Editing an antibody Fv against flagellar protein FliT

Target, FliT from a Gammaproteobacteria bacterium: MSSDRTRQLVEIIGLSKDMLTKARDHEWQRVAELEVARKTLVMRCFQLPTEEQDVAEVAAAIKEILRLNHDVSEIGRQHQDALVKEIRTGNIGRTASAAYLNCAP

Starting Fv: VH: EVQLVESGGGLMRPGGSLKLSCAASGFTFSDYWMSWVRQTPEKRLEWVAYIFKGGSSTYYADTEKGRFTISRDNAKNTLYLQLSSLKIEDTAMYYCVRGKPGSTILAYWGQGTSVTVSS VL: DIKMTQSPSSMYASLGERVTFTCKASQDITVAVSWFQQRPGKSPKTLIYRAFNLHDGVPSRFSGSGSGQDYSLTISSLEYEDMGVYFCLQYSREPLTFGGGTKLELK

A model of the two together, with the target as the first chain:
């Protein structure tokens, strides 16, 4: 895997872990800010196709990101409509809100 | 306790070579990415290089490319910076810096070792 | 290269005051910013990473904020031990680049 993609994946996972920590602390504005930054990095990281020798490492990173997203979404789902509104003002809501609202309510 | 102790600095003439060392203790050295950062006499901080935890990949600031080599010996818990073709502008305090686990986020700084290049 | 601009180069403040340092990046650095403190005669110490997170052992009077290109470090109530120079660093893209620093002096 290229060194740039490795660093980008590390940062994306770091952002995702920070989002979980802030969600547990009810700092939903921070979660939204981290989500915006993560979206930018994800778009940058996957701008070019993944080479075959890197597929396993990229897949492992994506799996970890999805697991962290699920955990954030579960915290958000356990809160009232006001907290759902706060999540929706940030981009955490795109992936976690889709997973959260997939479980509809 | 994390400890990073730099050594090998000194007074050099332009064109000379010098190898800096950083002895690490208090943590599992081979788990961490490492960096060199220098501080000029004007107090500006400049990132020099970093190296992945296994030593497999290295990165350098553009102005240092080709003259400096970062390396590590995980068996000896030691980070190195080989300075070659020294210039007066390489005069600085050189710091060994440990990253946060699995990243280049600068976390713990050594005491520094001084390099002076003058004619 | 991403340029990090810190201004002013010096600040004066009294004990107990709220102090805010600013750092502006030449492009979006996606919260990949760290803050460092350097006391006179000492090596730098890490205060904040990823814009918002306190490094281990850093007092809670320090906090970070910002997004995009604009970032801040705040000391909620200045203490004597907080005197020194404060630097920001972006690690969004290589090369890693520092701001020029802001010196904090007691009024």
């Amino acid at each position: 895997m290229s060194s740039d993609r490795t660093r980008q994946l590390v940062e994306i996972i770091g952002l995702s872990k920070d989002m979980l920590t802030k969600a547990r602390d009810h700092e939903w504005q921070r979660v939204a800010e981290l989500e915006v930054a993560r979206k930018t990095l994800v778009m940058r990281c996957f701008q070019l196709p993944t080479e075959e020798q890197d597929v396993a490492e990229v897949a492992a990173a994506i799996k970890e990101i999805l697991r962290l997203n699920h955990d954030v979404s579960e915290i958000g789902r356990q809160h009232q409509d006001a907290l759902v509104k706060e999540i929706r003002t940030g981009n955490i809501g795109r992936t976690a809100s889709a997973a959260y609202l997939n479980c509809a309510p | 306790e994390v400890q990073l102790v730099e050594s090998g600095g000194g007074l050099m003439r332009p064109g000379g070579s010098l190898k800096l060392s950083c002895a690490a203790s208090g943590f599992t050295f081979s788990d961490y990415w490492m960096s060199w950062v220098r501080q000029t006499p004007e107090k500006r901080l400049e990132w020099v290089a970093y190296i992945f935890k296994g030593g497999s990949s290295t990165y350098y600031a553009d102005t240092e490319k080709g003259r400096f080599t970062i390396s590590r010996d995980n068996a000896k818990n030691t980070l190195y910076l080989q300075l070659s073709s020294l210039k007066i502008e390489d005069t600085a305090m050189y710091y060994c810096v440990r990253g946060k686990p699995g990243s280049t986020i600068l976390a713990y700084w050594g005491q520094g070792t001084s390099v002076t290049v003058s004619s | 290269d991403i340029k990090m601009t810190q201004s002013p180069s010096s600040m004066y403040a009294s004990l107990g005051e709220r102090v805010t340092f600013t750092c502006k990046a030449s492009q979006d650095i996606t919260v990949a910013v760290s803050w460092f403190q350097q006391r006179p005669g000492k090596s730098p110490k890490t205060l904040i990473y990823r814009a918002f997170n306190l490094h281990d052992g850093v007092p809670s009077r320090f906090s970070g904020s910002g997004s995009g290109q604009d970032y801040s470090l705040t000391i909620s109530s200045l203490e004597y031990e907080d005197m020194g120079v404060y630097f920001c660093l972006q690690y969004s893209r290589e090369p890693l680049t520092f701001g020029g620093g802001t010196k904090l002096e007691l009024k």

All structures and binding outcomes here were computed predictions, not measurements. Binder residues carry HC (heavy chain) or LC (light chain), and unprefixed residues are the target's. Numbering is sequential along each chain.

The site covered FliT's N-terminus and two helical stretches, T6 to D18 and R30 to R44. The HC loops lay near S3, T6 and R7. The LC loops spanned acidic E11 and D18, nonpolar L15, L34 and A37, and basic R7 and R44. Each round edited the best design so far, called the parent sequence.

1. HC Y59F, LC F52E and LC N53F replaced, respectively, a hydrogen bond partner of S3, a ring against R30 and L34, and a hydrogen bond partner of D18. Per the model, they probably lowered affinity sharply. No reliable pose emerged, though removing two polar contacts and putting charge beside L34 were plausible costs.

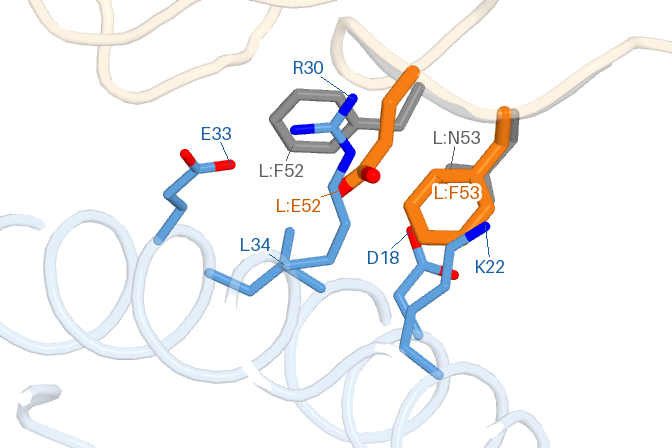
LC F52E and LC N53F overlaid on the parent pose near D18, R30 and L34, with old side chains gray, new ones orange and target residues blue. Each close-up shows one of several predicted models, with close polar atoms joined by dashes; the discussion ignores those that don't recur across predictions.

2. LC T30M and LC F52Q changed a threonine against A37 and T40 and the ring against R30 and L34. Following these edits, FliT was predicted to be bound far worse than by the parent sequence. The Fv could not be placed with confidence; either edit may have disturbed packing along this helix.

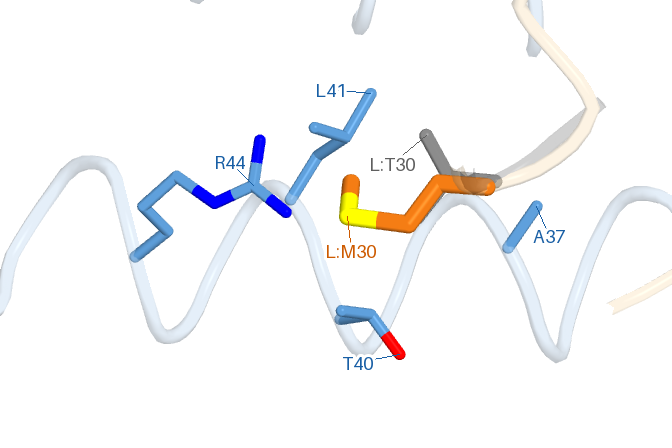
LC T30M overlaid on the parent pose near A37 and T40.

3. HC W33F and HC Y59N altered contacts with R7 and S3, while LC R50E reversed a charge paired with E11 and D18. With these edits, the Fv was predicted to bind far more loosely. The pose was uncertain, but a glutamate facing two acids would likely be repelled.

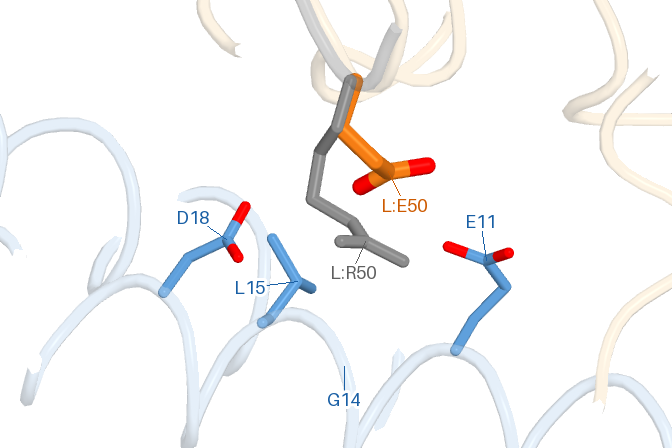
LC R50E overlaid on the parent pose near E11 and D18.

4. HC S103N changed a serine grazing V10, and LC R93Y an arginine lying against the like-charged R44. Predicted affinity improved, and this became the parent sequence. HC N103 packed against V10 and hydrogen-bonded to E11, while LC Y93 kept the R44 packing and added a hydrogen bond there. Relieved repulsion and the new bonds may both have helped.

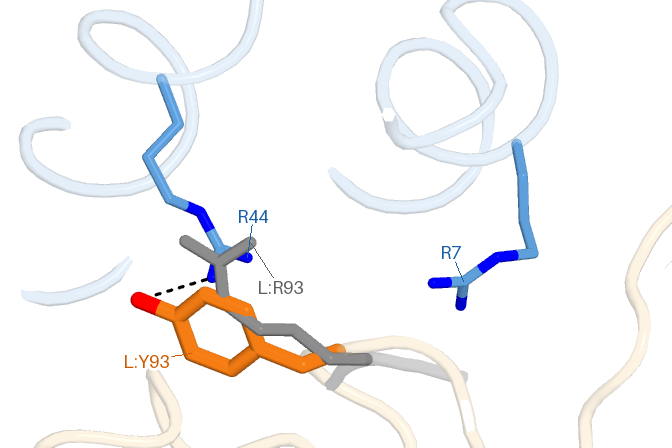
LC R93Y beside R7 and R44.

5. HC Y50W replaced a hydrogen bond partner of R7, HC I105H a residue brushing E11, and LC R50F the arginine bridging E11 and D18. The change badly hurt modelled binding. No dependable pose resulted, but phenylalanine could not have kept those salt bridges, a possible cause.

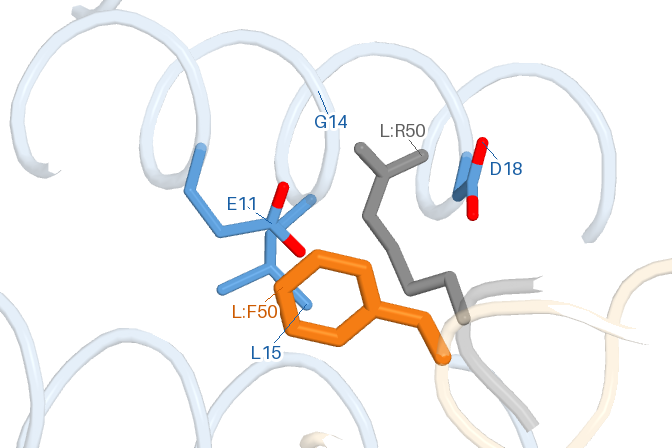
LC R50F overlaid on the parent pose near E11, L15 and D18.

6. HC F52Y, LC D28E and LC Y93E changed residues that rested on T6, skimmed T40 and hydrogen-bonded to R44, respectively. Together they were expected to lower affinity greatly. The geometry was unresolved; losing the ring against R44 may have outweighed any charge attraction.

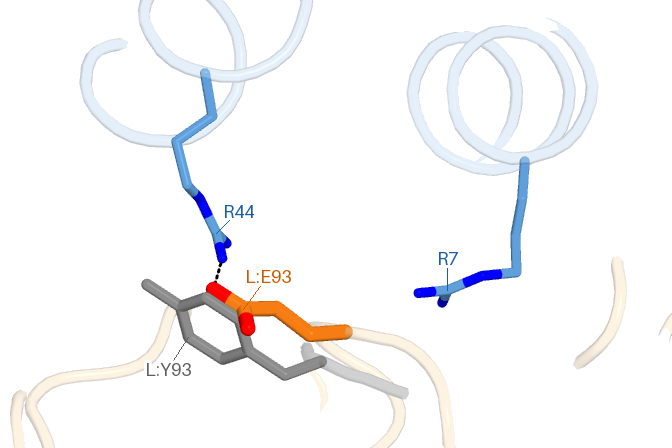
LC Y93E beside R7 and R44.

7. LC F52Q and LC N53H altered contacts with R30, L34 and D18, and LC Y91D changed a residue whose backbone bonded to R7. Per the model, affinity probably fell steeply. There was no trustworthy pose, though an aspartate near E11 was one plausible liability.

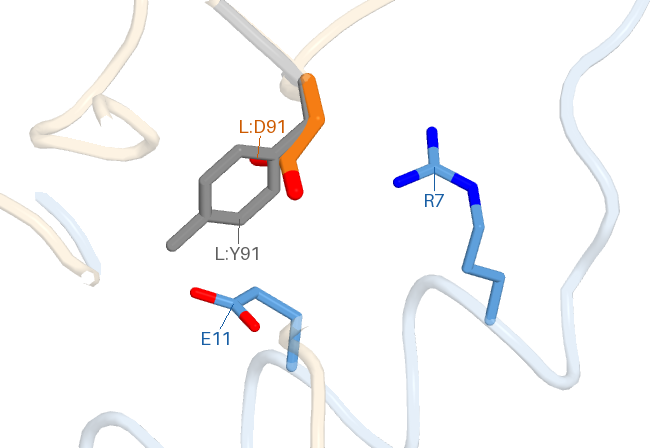
LC Y91D overlaid on the parent pose near R7 and E11.

8. HC W33S removed a ring against T6, and LC S92E replaced a serine hydrogen-bonded to R44. Following these edits, predicted binding was far worse than for the parent sequence. LC E92 formed a salt bridge with R44, but HC S33 made no stable contact, and packing on V10, G14 and A37 was lost elsewhere. The added charge pair apparently could not compensate.

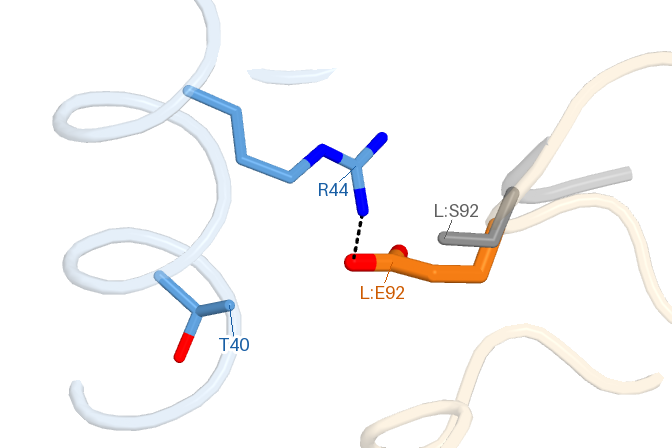
LC S92E beside T40 and R44.

9. HC Y59I changed a residue by then only grazing S2, and LC Y91F one bonded to R7 through its backbone. With both in place, the Fv was predicted to bind about as before, and the parent sequence stayed. HC I59 packed against S3, while LC F91 kept the backbone bond and touched E11. Neither hydroxyl seemed essential.

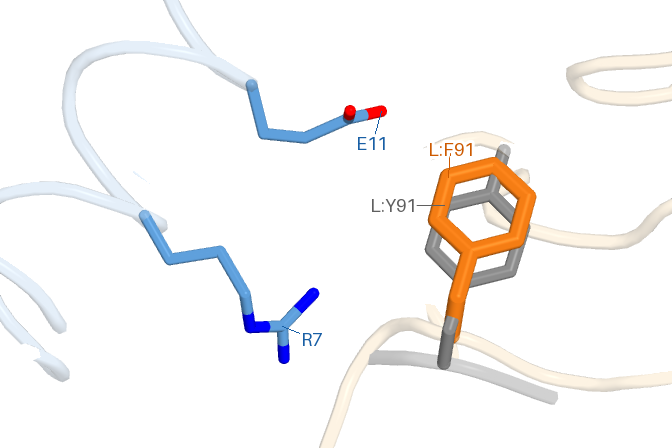
LC Y91F beside R7 and E11.

10. HC F52V and HC T104E replaced residues against T6 and R7, and LC Y91V shrank a backbone partner of R7. Predicted affinity worsened greatly. LC V91 kept its bond, but both edited HC residues lost steady contact and HC N103 left V10, suggesting that weaker HC packing was the cost.

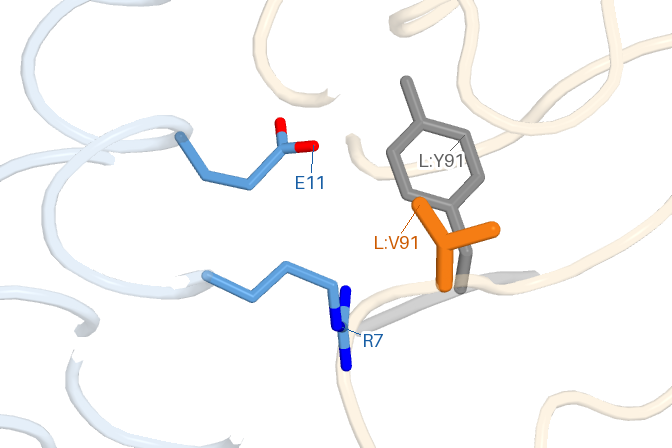
LC Y91V beside R7 and E11.

11. LC R50G removed the side chain pairing with E11 and D18, LC Y91R changed the backbone partner of R7, and LC Y93M replaced the ring on R44. The change hurt computed binding severely. No pose was convincing; lost salt bridges and a new positive charge near R7 were both possible reasons.

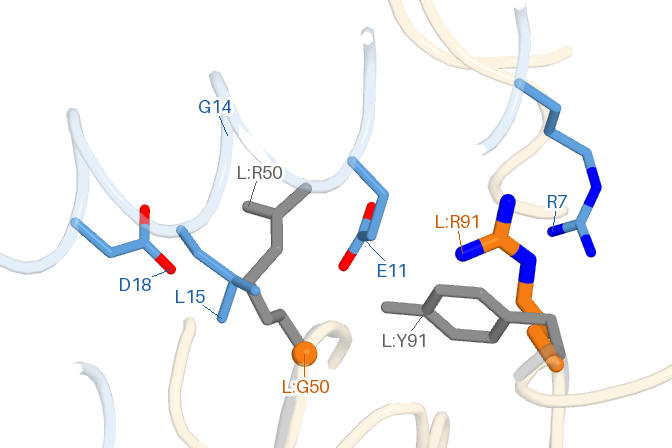
LC R50G and LC Y91R overlaid on the parent pose near R7, E11 and D18.

12. HC T104S trimmed a residue against R7, LC A32L enlarged one without stable contact, and LC Y93F removed the hydroxyl from a hydrogen bond partner of R44. These edits were expected to raise affinity and entered the parent sequence. LC L32 reached E11, and LC F93 still lay against R44. HC S104 lost contact, but HC P101 met R7 and V10, and the HC G102 backbone bonded to E11. This fit perhaps outweighed losing the LC R50 salt bridge to E11 and HC N103 packing on V10.

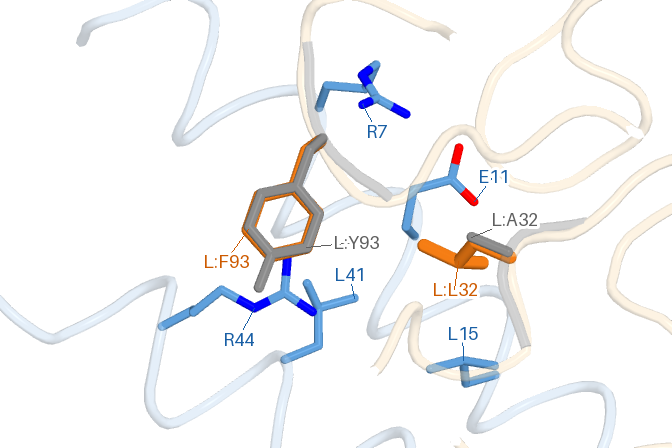
LC Y93F and LC A32L with E11, L15, L41 and R44.

13. HC I105L changed a residue then resting on R7, and LC F52R the ring against R30 and L34. Per the model, affinity probably changed little, and neither edit was kept. HC L105 still met R7. LC R52 left L34 and formed a salt bridge with E33, a gain perhaps offset by lying against positive R30.

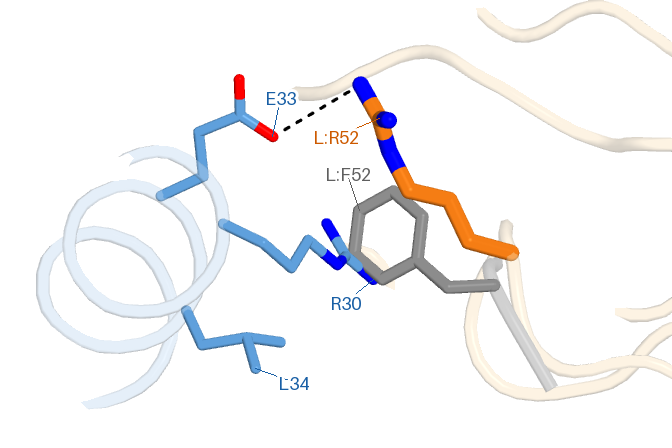
LC F52R beside R30, E33 and L34.

14. HC G102H replaced the glycine bonded to E11, LC V31E a valine against A37, and LC F93Y the ring on R44. Following these edits, FliT was predicted to be bound far less well. No reliable pose emerged. Since LC Y93 had been tolerated earlier, added bulk at the glycine or charge against A37 seemed likelier causes.

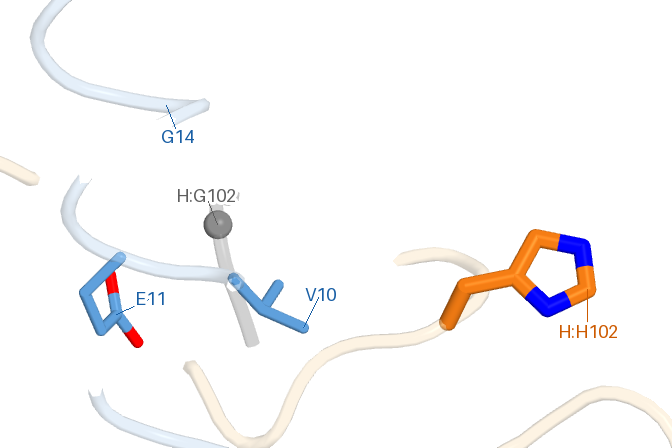
HC G102H overlaid on the parent pose near V10, E11 and G14.

15. LC T30W enlarged the residue against A37 and T40, and LC F52W the one against R30 and L34. With both tryptophans, modelled binding was far looser. Each kept its contacts and LC W52 added K22, while LC V31 lost A37. Crowding was possible, but the contacts did not explain so large a drop.

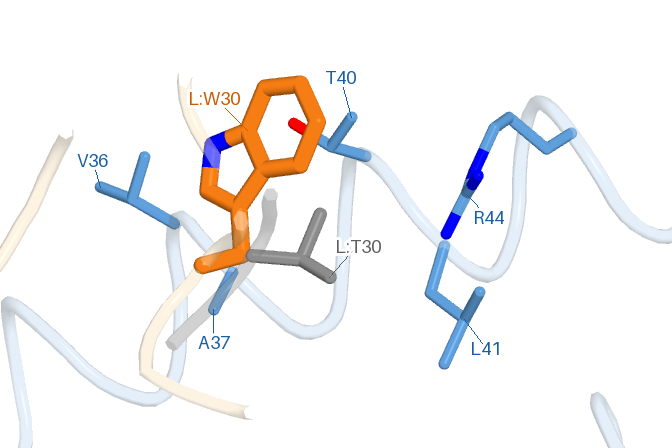
LC T30W beside A37, T40 and L41.

16. HC F52Y added a hydroxyl to the ring on T6, HC G54D changed a glycine without stable contact, and LC V31L lengthened the residue on A37. Predicted affinity improved, and all three joined the parent sequence. HC Y52 hydrogen-bonded to D4 and T6, LC L31 reached L15 and L34 as well as A37, and HC D54 remained unengaged. Better polar pairing and fuller nonpolar packing were the likely gains, though neither was tested alone.

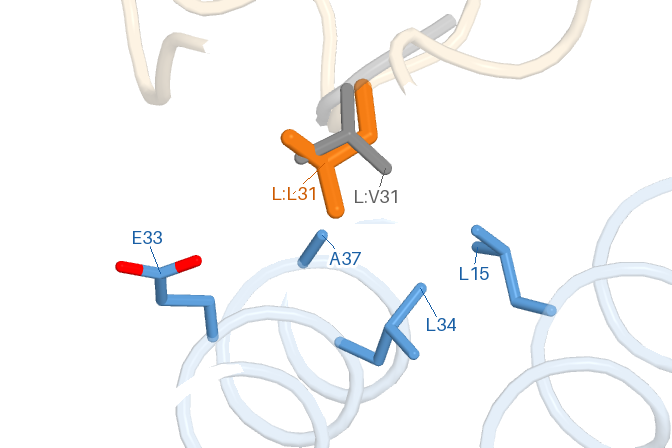
LC V31L beside L15, L34 and A37.

17. LC S92D replaced a hydrogen bond partner of R44, LC F93Y a ring against M1 and R44, and LC E94I a glutamate near D4 that paired with R7. They were expected to lower affinity greatly. The pose was uncertain; losing the R7 salt bridge may have cost more than easing repulsion from D4 returned.

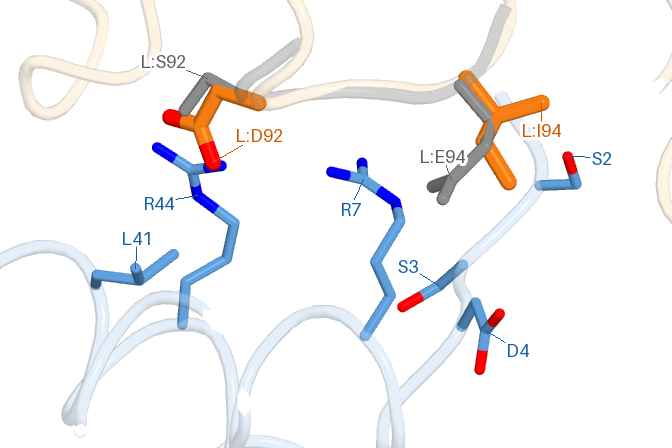
LC E94I and LC S92D overlaid on the parent pose near D4, R7 and R44.

The best design came from round 16 and was predicted to bind far better than the start. It carried HC F52Y, HC G54D, HC S103N, HC T104S, LC V31L, LC A32L and LC R93F.

Final Fv: VH: EVQLVESGGGLMRPGGSLKLSCAASGFTFSDYWMSWVRQTPEKRLEWVAYIYKDGSSTYYADTEKGRFTISRDNAKNTLYLQLSSLKIEDTAMYYCVRGKPGNSILAYWGQGTSVTVSS VL: DIKMTQSPSSMYASLGERVTFTCKASQDITLLVSWFQQRPGKSPKTLIYRAFNLHDGVPSRFSGSGSGQDYSLTISSLEYEDMGVYFCLQYSFEPLTFGGGTKLELK

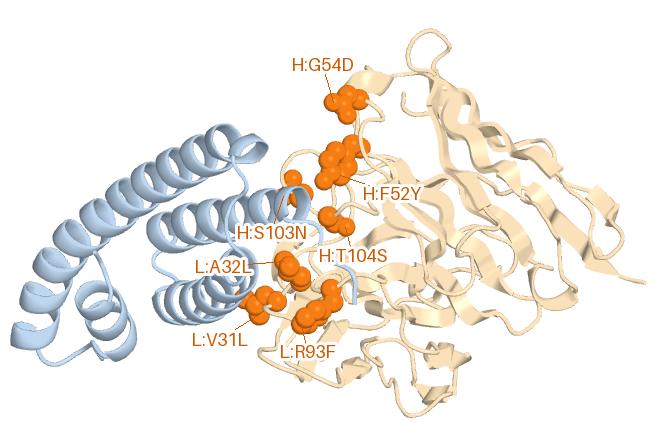
The final complex, with FliT pale blue, the Fv pale orange and side chains that differ from the start as orange spheres.

Because edits always came in groups, preferences at single positions remain inferences. The predictions favored aromatics at HC 33, HC 50 and HC 52 around T6 and R7, with tyrosines at the latter two bonding to D4. They favored leucine at LC 31 for the L15, L34 and A37 patch, leucine at LC 32 against E11, and an uncharged ring at LC 93 against R44. The best design also kept LC R50 and LC N53 facing D18, LC S92 on R44 and LC E94 paired with R7. LC 91 accepted tyrosine or phenylalanine, and HC 59 and HC 105 tolerated aliphatic replacements.

The predictions disfavored variants that removed LC R50, shrank HC W33 or HC F52, or put large residues at LC 30 or HC 102. Variants with acids at LC 31, LC 52 or LC 91 to 93 also fared poorly, even where a target arginine lay nearby.